User: I have a 65-residue minibinder designed against a Streptomyces cupin.

Target: MTTPAHSPADESADVVSLDVLAQRLLSEAQASTAGRAGRTVAALPGLRATLIALHAGQELAEHQAPGAALLGCLTGWVRLATAEQEWALHQRTLIPIPPEPHRLIADTPAVVMLIVRLT

Starting binder: MEEVYDYVEKLYEEYREKGDKKLLKKAYEILIEELKKRYPPEEVESIANFIMAMFGSFYEEYLNQ

Structure prediction before any mutation:
């Protein structure tokens, strides 16, 4: 994945069709016994964006962001939960990821985007 | 470092293509060693789970192999 200023040599257009990728990732998640699939969509110095597709009922178990992070919901409905609070996100919504440990639960088949500061 | 995460992702992608568990173990070892340099020990596993999830992986599943 490491590349010059743009992702892999070659490639070409740097514009990512989120709708196309989301659909493909949902299909991959559906075919996976784990019920999820992920893909880096942009990697910049100190910043990474990924899409994650989850089948309905799937959960990203308790985990903690490595730095500042945003969670956006592209399709479906998910919940972000800490020990103290829970937030529901439907498509076209965005939340800063809390710094404490959290879980992500897909109430429907869903695709989310993570934008994360990685230093 | 950002370069290390690109390398870990590349190793994981190659593992997905080839099924070679040595690549998965190498990816895991490199990730954990890098995270130990940057985060308190008690946070390392939790952060590794986040990062592996970004790649679409079940981090803890591969630890058991």
């Amino acid at each position: 994945m490491t590349t010059p200023a743009h992702s892999p040599a070659d490639e070409s257009a740097d514009v990512v069709s989120l709708d196309v990728l989301a659909q493909r990732l949902l299909s991959e998640a559906q075919a996976s016994t784990a019920g999820r699939a992920g893909r880096t969509v942009a990697a910049l110095p100190g910043l990474r964006a990924t899409l994650i597709a989850l089948h309905a009922g799937q959960e990203l178990a308790e985990h903690q962001a490595p730095g500042a992070a945003l969670l956006g919901c592209l399709t479906g409905w998910v919940r972000l939960a800490t020990a103290e609070q829970e937030w529901a996100l439907h498509q076209r919504t965005l939340i800063p990821i809390p710094p404490e440990p959290h879980r992500l639960i897909a109430d429907t088949p869903a695709v989310v985007m993570l934008i994360v500061r990685l230093t | 470092m950002e370069e290390v995460y690109d390398y870990v992702e590349k190793l994981y992608e190659e593992y997905r293509e080839k099924g070679d568990k040595k690549l998965l173990k190498k990816a895991y070892e490199i990730l954990i060693e890098e995270l130990k340099k940057r985060y308190p020990p008690e946070e390392v596993e939790s952060i590794a789970n986040f990062i592996m999830a970004m790649f679409g992986s079940f981090y803890e599943e591969y630890l058991n192999q």

How does it sit?

Model: The structures and binding changes here are all computed, with none measured. On the binder's first helix, Y5 rests on target L118, while D6 and E9 form salt bridges with target R48. On its third helix, F50 nestles among target H63, Q64, A65, P66, I97, H102, L114 and V116, and M54 lies against target T50 and V116. The following loop reaches target A34 and R36.

User: Binder I47 rests on target Q64 and P66, and E61 has no steady contact. Rate I47L+E61D as positive, negative or null for affinity.

Model: Negative, the prediction says. L47 keeps P66 but loses Q64, and binder R38 loses its hydrogen bond to target T119. Leucine's shape may fit less well, though E61D could contribute.

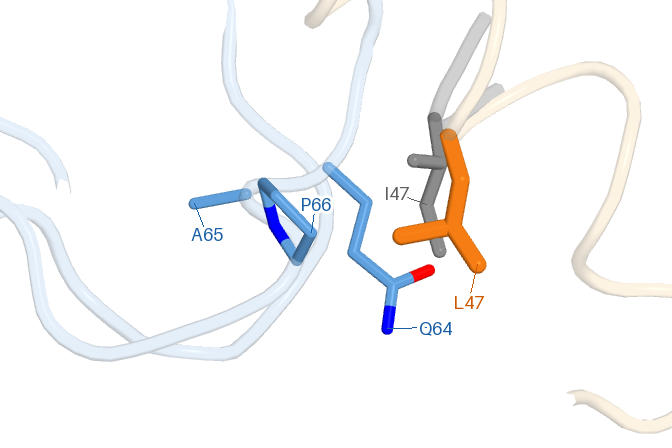
Binder I47L beside target Q64, A65 and P66, with the old side chain gray, the new one orange and target residues blue. Each close-up shows one of several predicted models, with close polar atoms joined by dashes; the description keeps to bonds found in a majority of the models.

User: Y5 leans on target L118, and F50 fills the pocket by target H63. Assume Y5Q+F50G were introduced. Is binding predicted to drop?

Model: Yes, it is predicted to drop, and the complex cannot be placed reliably. Both replacements remove hydrophobic surface, so either could be responsible.

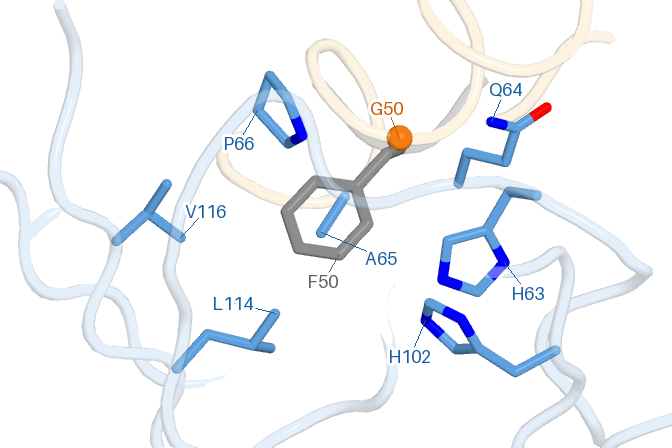
F50G with target H63 through P66, H102, L114 and V116.

User: I51 grazes target L118, and G56 skims target R36 through G38. Is I51M+G56P a better binder than the parent, the best design so far?

Model: No, it is modelled as poorer. M51 reaches target P66 and P56 presses on R36 and A37, but binder F58 loses its contacts. Proline may distort the loop, though its effect is not isolated.

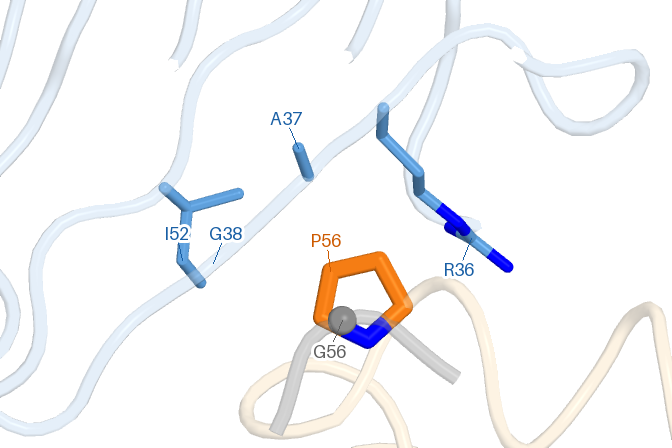
G56P with target R36, A37, G38 and I52.

User: E9 hydrogen-bonds to target T40 and pairs with R48. How would you rate E9R?

Model: Negative, by prediction. R9 loses both interactions and only brushes T40. A positive charge probably suits the neighborhood of target R48 badly.

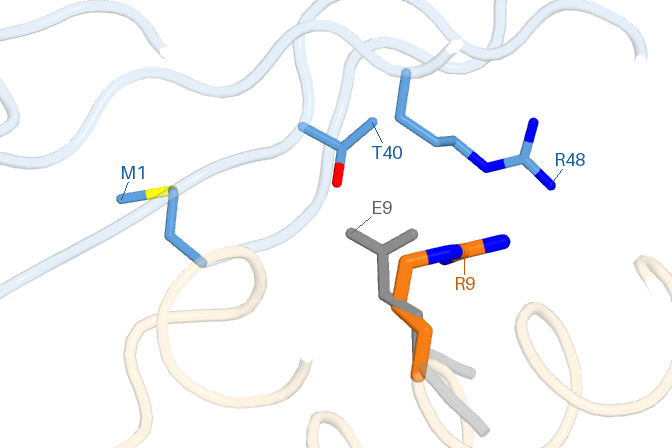
E9R with target M1, T40 and R48.

User: F55 lightly touches target G38, T40 and R48. Would F55K lower binding?

Model: Yes, a drop is predicted, with no dependable binding pose. Lysine may be unwelcome so close to the target's positive R48.

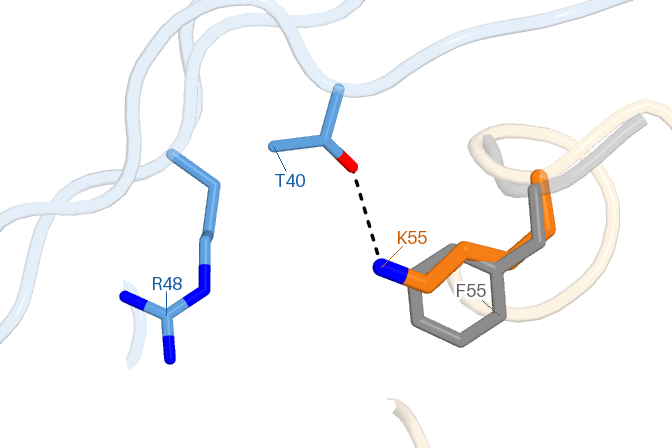
F55K with target T40 and R48.

User: Y5 sits on target L118, and A53 grazes target I52 and L60. Does Y5N+A53E beat the parent?

Model: No, it is predicted to be far poorer, and its placement is uncertain. Asparagine offers L118 little hydrophobic surface, and glutamate brings charge near nonpolar residues. Either or both may matter.

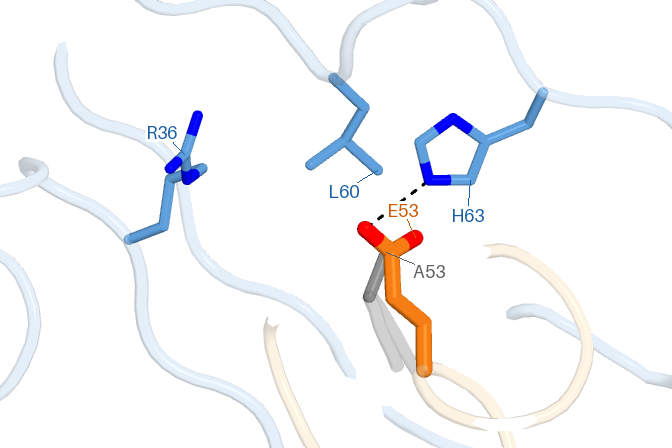
A53E with target R36, L60 and H63.

User: R38 hydrogen-bonds to the backbone of target T119, and I47 contacts target Q64 and P66. Positive, negative or null for R38Y+I47V?

Model: Negative, as computed. Y38 finds no steady partner, while V47 keeps both contacts. The lost hydrogen bond is a plausible cause, but binder M54 also shifts from target T50 to L118.

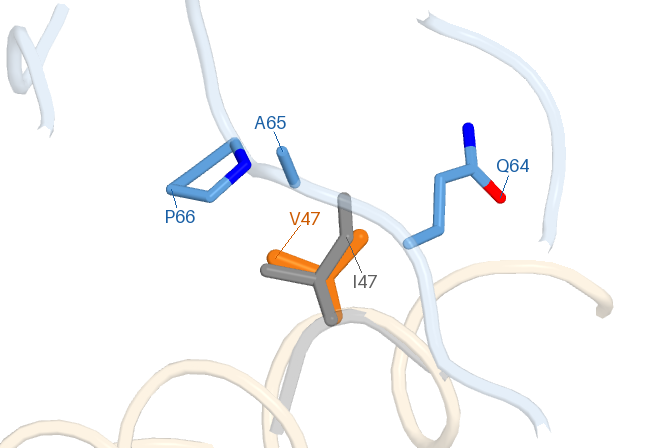
I47V with target Q64, A65 and P66.

User: Suppose R38A+F50N replaces that same T119 partner and the ring in the H63 pocket. Does binding fall?

Model: Yes, a large fall is predicted, without a reliable pose. Small, polar asparagine probably fills the pocket poorly, and alanine cannot supply arginine's hydrogen bond.

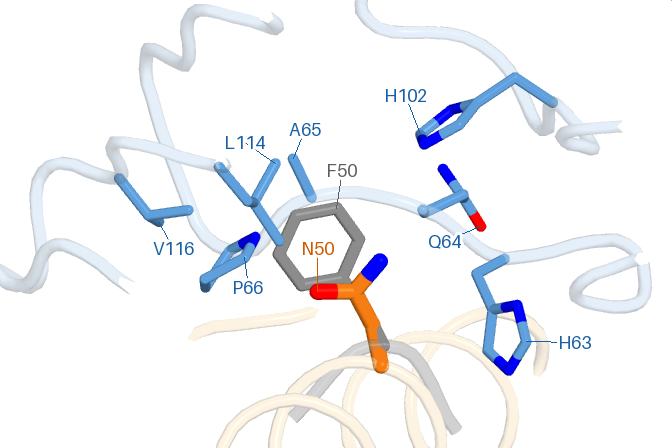
F50N with target H63 through P66, H102, L114 and V116.

User: F50 reaches from target H63 across to V116. Is F50M better than the parent?

Model: No, they are predicted to be on par. M50 contacts only target H63, Q64 and A65, and binder R38 settles against target T119. A sizable nonpolar chain apparently suffices without a ring.

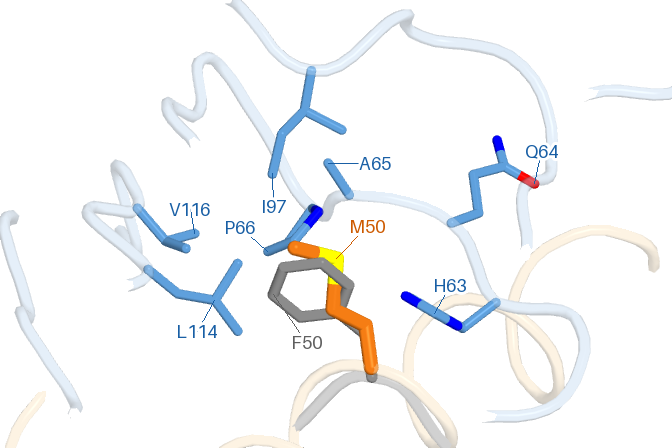
F50M with target H63 through P66, I97, L114 and V116.

User: Y5 lies against target L118. Rate Y5L.

Model: Null, according to the prediction. L5 still rests on L118, and binder E9 gains a hydrogen bond to the backbone of target T40. Hydrophobic contact seems to be what this spot needs.

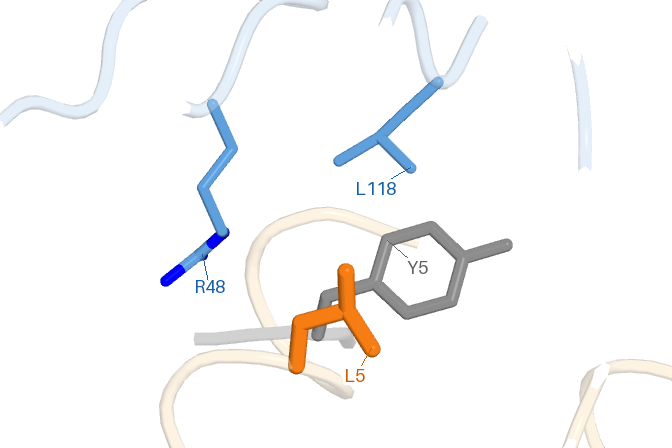
Y5L with target R48 and L118.

User: Assume F55I replaces the ring that brushes target G38, T40 and R48. Is a drop expected?

Model: No, binding is predicted to stay level. I55 just grazes G38, and binder Y5 picks up target R48. Given the lysine result, staying nonpolar may matter more than being aromatic.

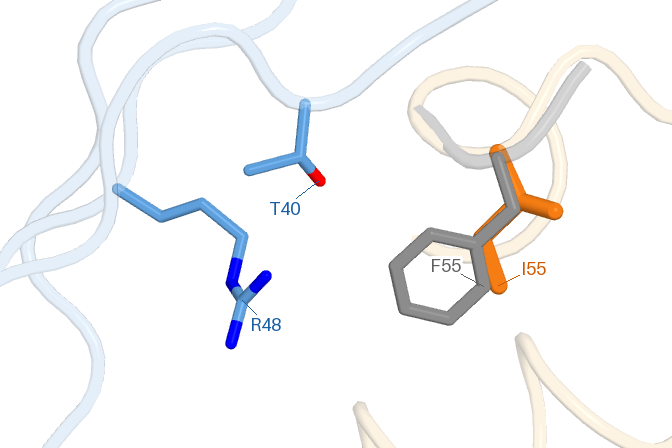
F55I with target T40 and R48.

User: E43 contacts target Q64, and F58 lies on target A34 and R36. Is E43K+F58Q the better binder?

Model: Yes, it is predicted to be better, and it becomes the parent. K43 only skims Q64, while Q58 keeps both contacts. Binder E9 gains a bond to target T40's backbone, and R38 leans on target T119. Glutamine may suit this polar edge, but neither replacement can be credited alone.

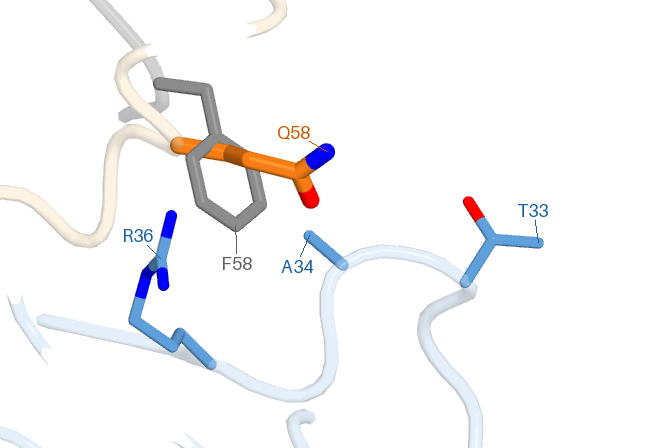
F58Q with target T33, A34 and R36.

User: G56 sits loosely by target R36, A37 and G38. What is your rating for G56A?

Model: Negative, in the prediction. A56 lies against R36 and A37, and its backbone hydrogen-bonds to R36. Those gains do not explain the decline. Perhaps the loop needs a backbone shape that glycine adopts more easily than alanine or proline.

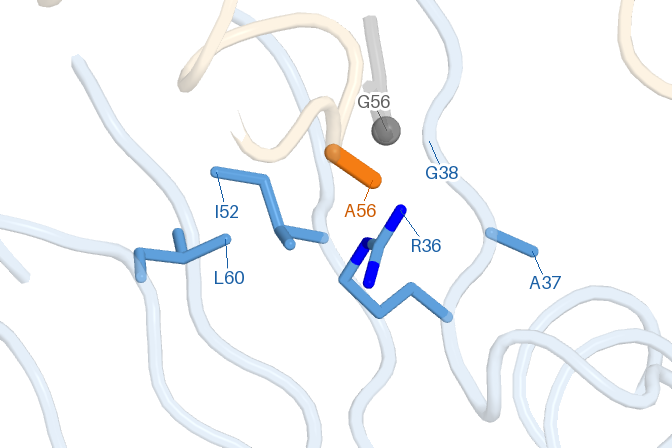
G56A with target R36, A37, G38, I52 and L60.

User: Y5 now touches target L118 and bonds to T119's backbone, while E9 holds target T40 and R48. Would Y5F+E9I weaken binding?

Model: Yes, greatly, by prediction. F5 keeps L118 but loses the hydrogen bond, and I9 merely brushes its former partners. Losing the acid is the likelier cause, since E9R also hurt and Y5L was tolerated, though this variant cannot separate them.

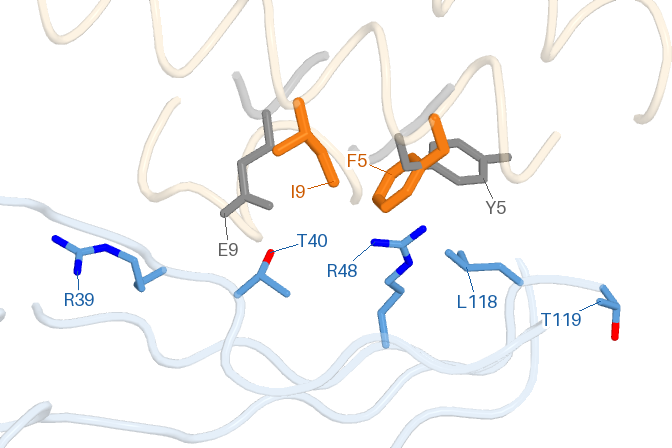
E9I and Y5F with target R39, T40, R48, L118 and T119.

User: The backbone of S57 hydrogen-bonds to target R36. Does S57L outdo the parent?

Model: Yes, it is modelled as better and carries forward. L57 hardly touches R36, but binder Y12 gains packing and a hydrogen bond at target G38, and M54 reaches target R48. Some contacts with target T40 and T119 disappear. The benefit may be indirect, through a reseating of the binder.

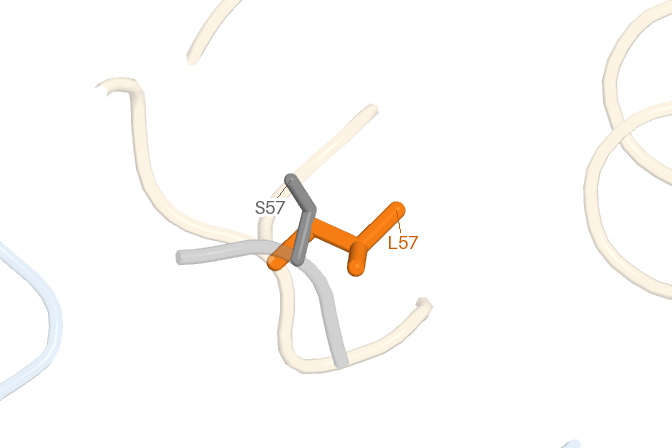
S57L, with no target residue close enough to be drawn.

User: F50 still occupies the pocket lined by target H63, P66 and H102. Rate F50Y.

Model: Positive, as predicted, making it the new parent. Y50 keeps most of the packing, gives up target I97 and L114, and hydrogen-bonds to H102. Its hydroxyl probably satisfies that histidine while the ring preserves bulk. Binder E2 also gains a salt bridge to target R48.

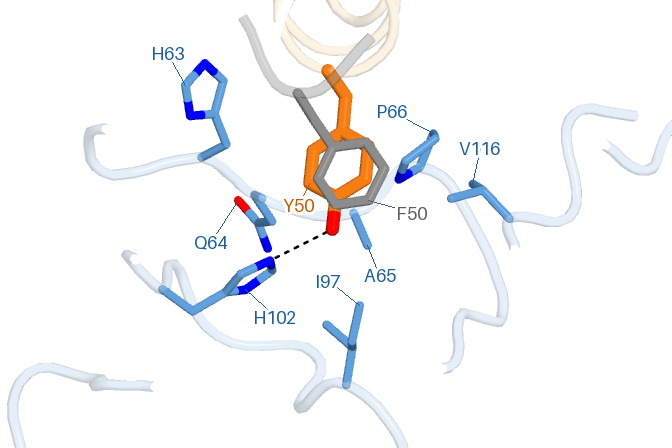
F50Y with target H63 through P66, I97, H102 and V116.

User: R16 now forms a salt bridge with target E28 and bonds to target G38's backbone. With R16Y, does binding drop?

Model: Yes, a drop is expected. Y16 touches E28 and bonds to its backbone, but both original interactions go. A neutral ring apparently cannot make up for them.

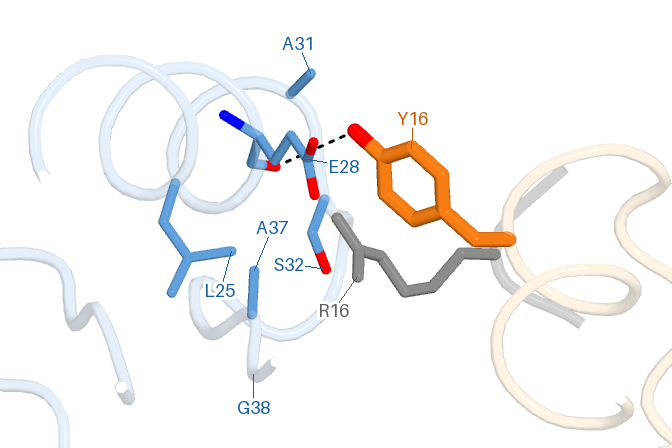
R16Y with target L25, E28, A31, S32, A37 and G38.

User: S46 grazes target Q64, and G56's backbone bonds to target R36. Is S46G+G56A better than the parent?

Model: No, it is predicted to be poorer. G46 has no steady contact. A56 keeps its bond and presses on R36 and A37, while binder E2 and Y12 lose polar contacts. G56A was already unfavorable alone, and glycine at 46 may also loosen the helix.

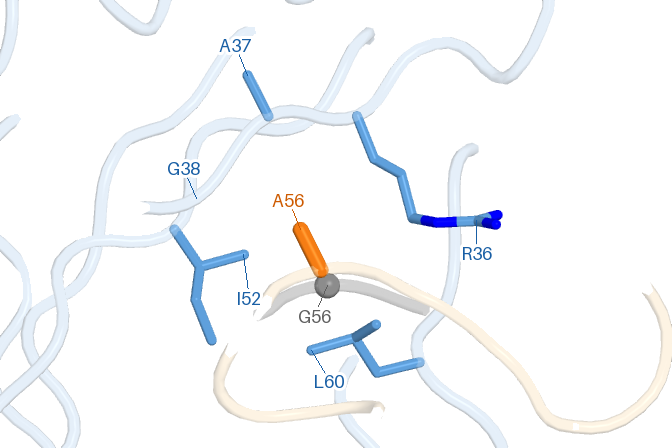
G56A with target R36, A37, G38, I52 and L60.

User: Which design comes out best?

Model: The one carrying E43K+F58Q+S57L+F50Y. It is predicted to bind far better than the start, with a confidently modelled interface.

Final binder: MEEVYDYVEKLYEEYREKGDKKLLKKAYEILIEELKKRYPPEKVESIANYIMAMFGLQYEEYLNQ

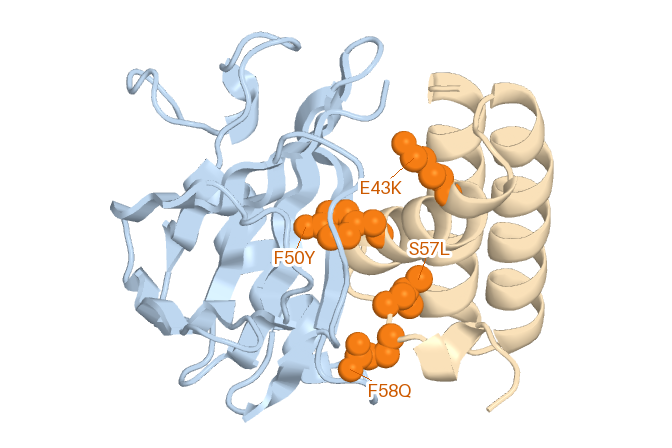
The whole final complex, with the target pale blue, the binder pale orange and side chains that differ from the start as orange spheres.

User: What does this target want from a binder?

Model: The predictions favor a bulky side chain at binder position 50, in the pocket by target H63. Tyrosine, which bonds to H102, does best among those tried. They also favor glutamate at 9, joining binder E2 and D6 around target R48, and arginine at 16 opposite target E28.

Positions 5 and 55 appear to want hydrophobic residues, with or without a ring, and M54 supplies further packing on target T50 and V116. In the loop, the predictions favor glycine at 56 and leucine at 57, with Q58 supported only together with K43.

They argue against positive charge at 9 or 55, and against alanine at 56 despite its added contacts. Small or polar replacements at 5, glycine or asparagine at 50, and proline at 56 also look unfavorable, though each appeared only alongside another replacement.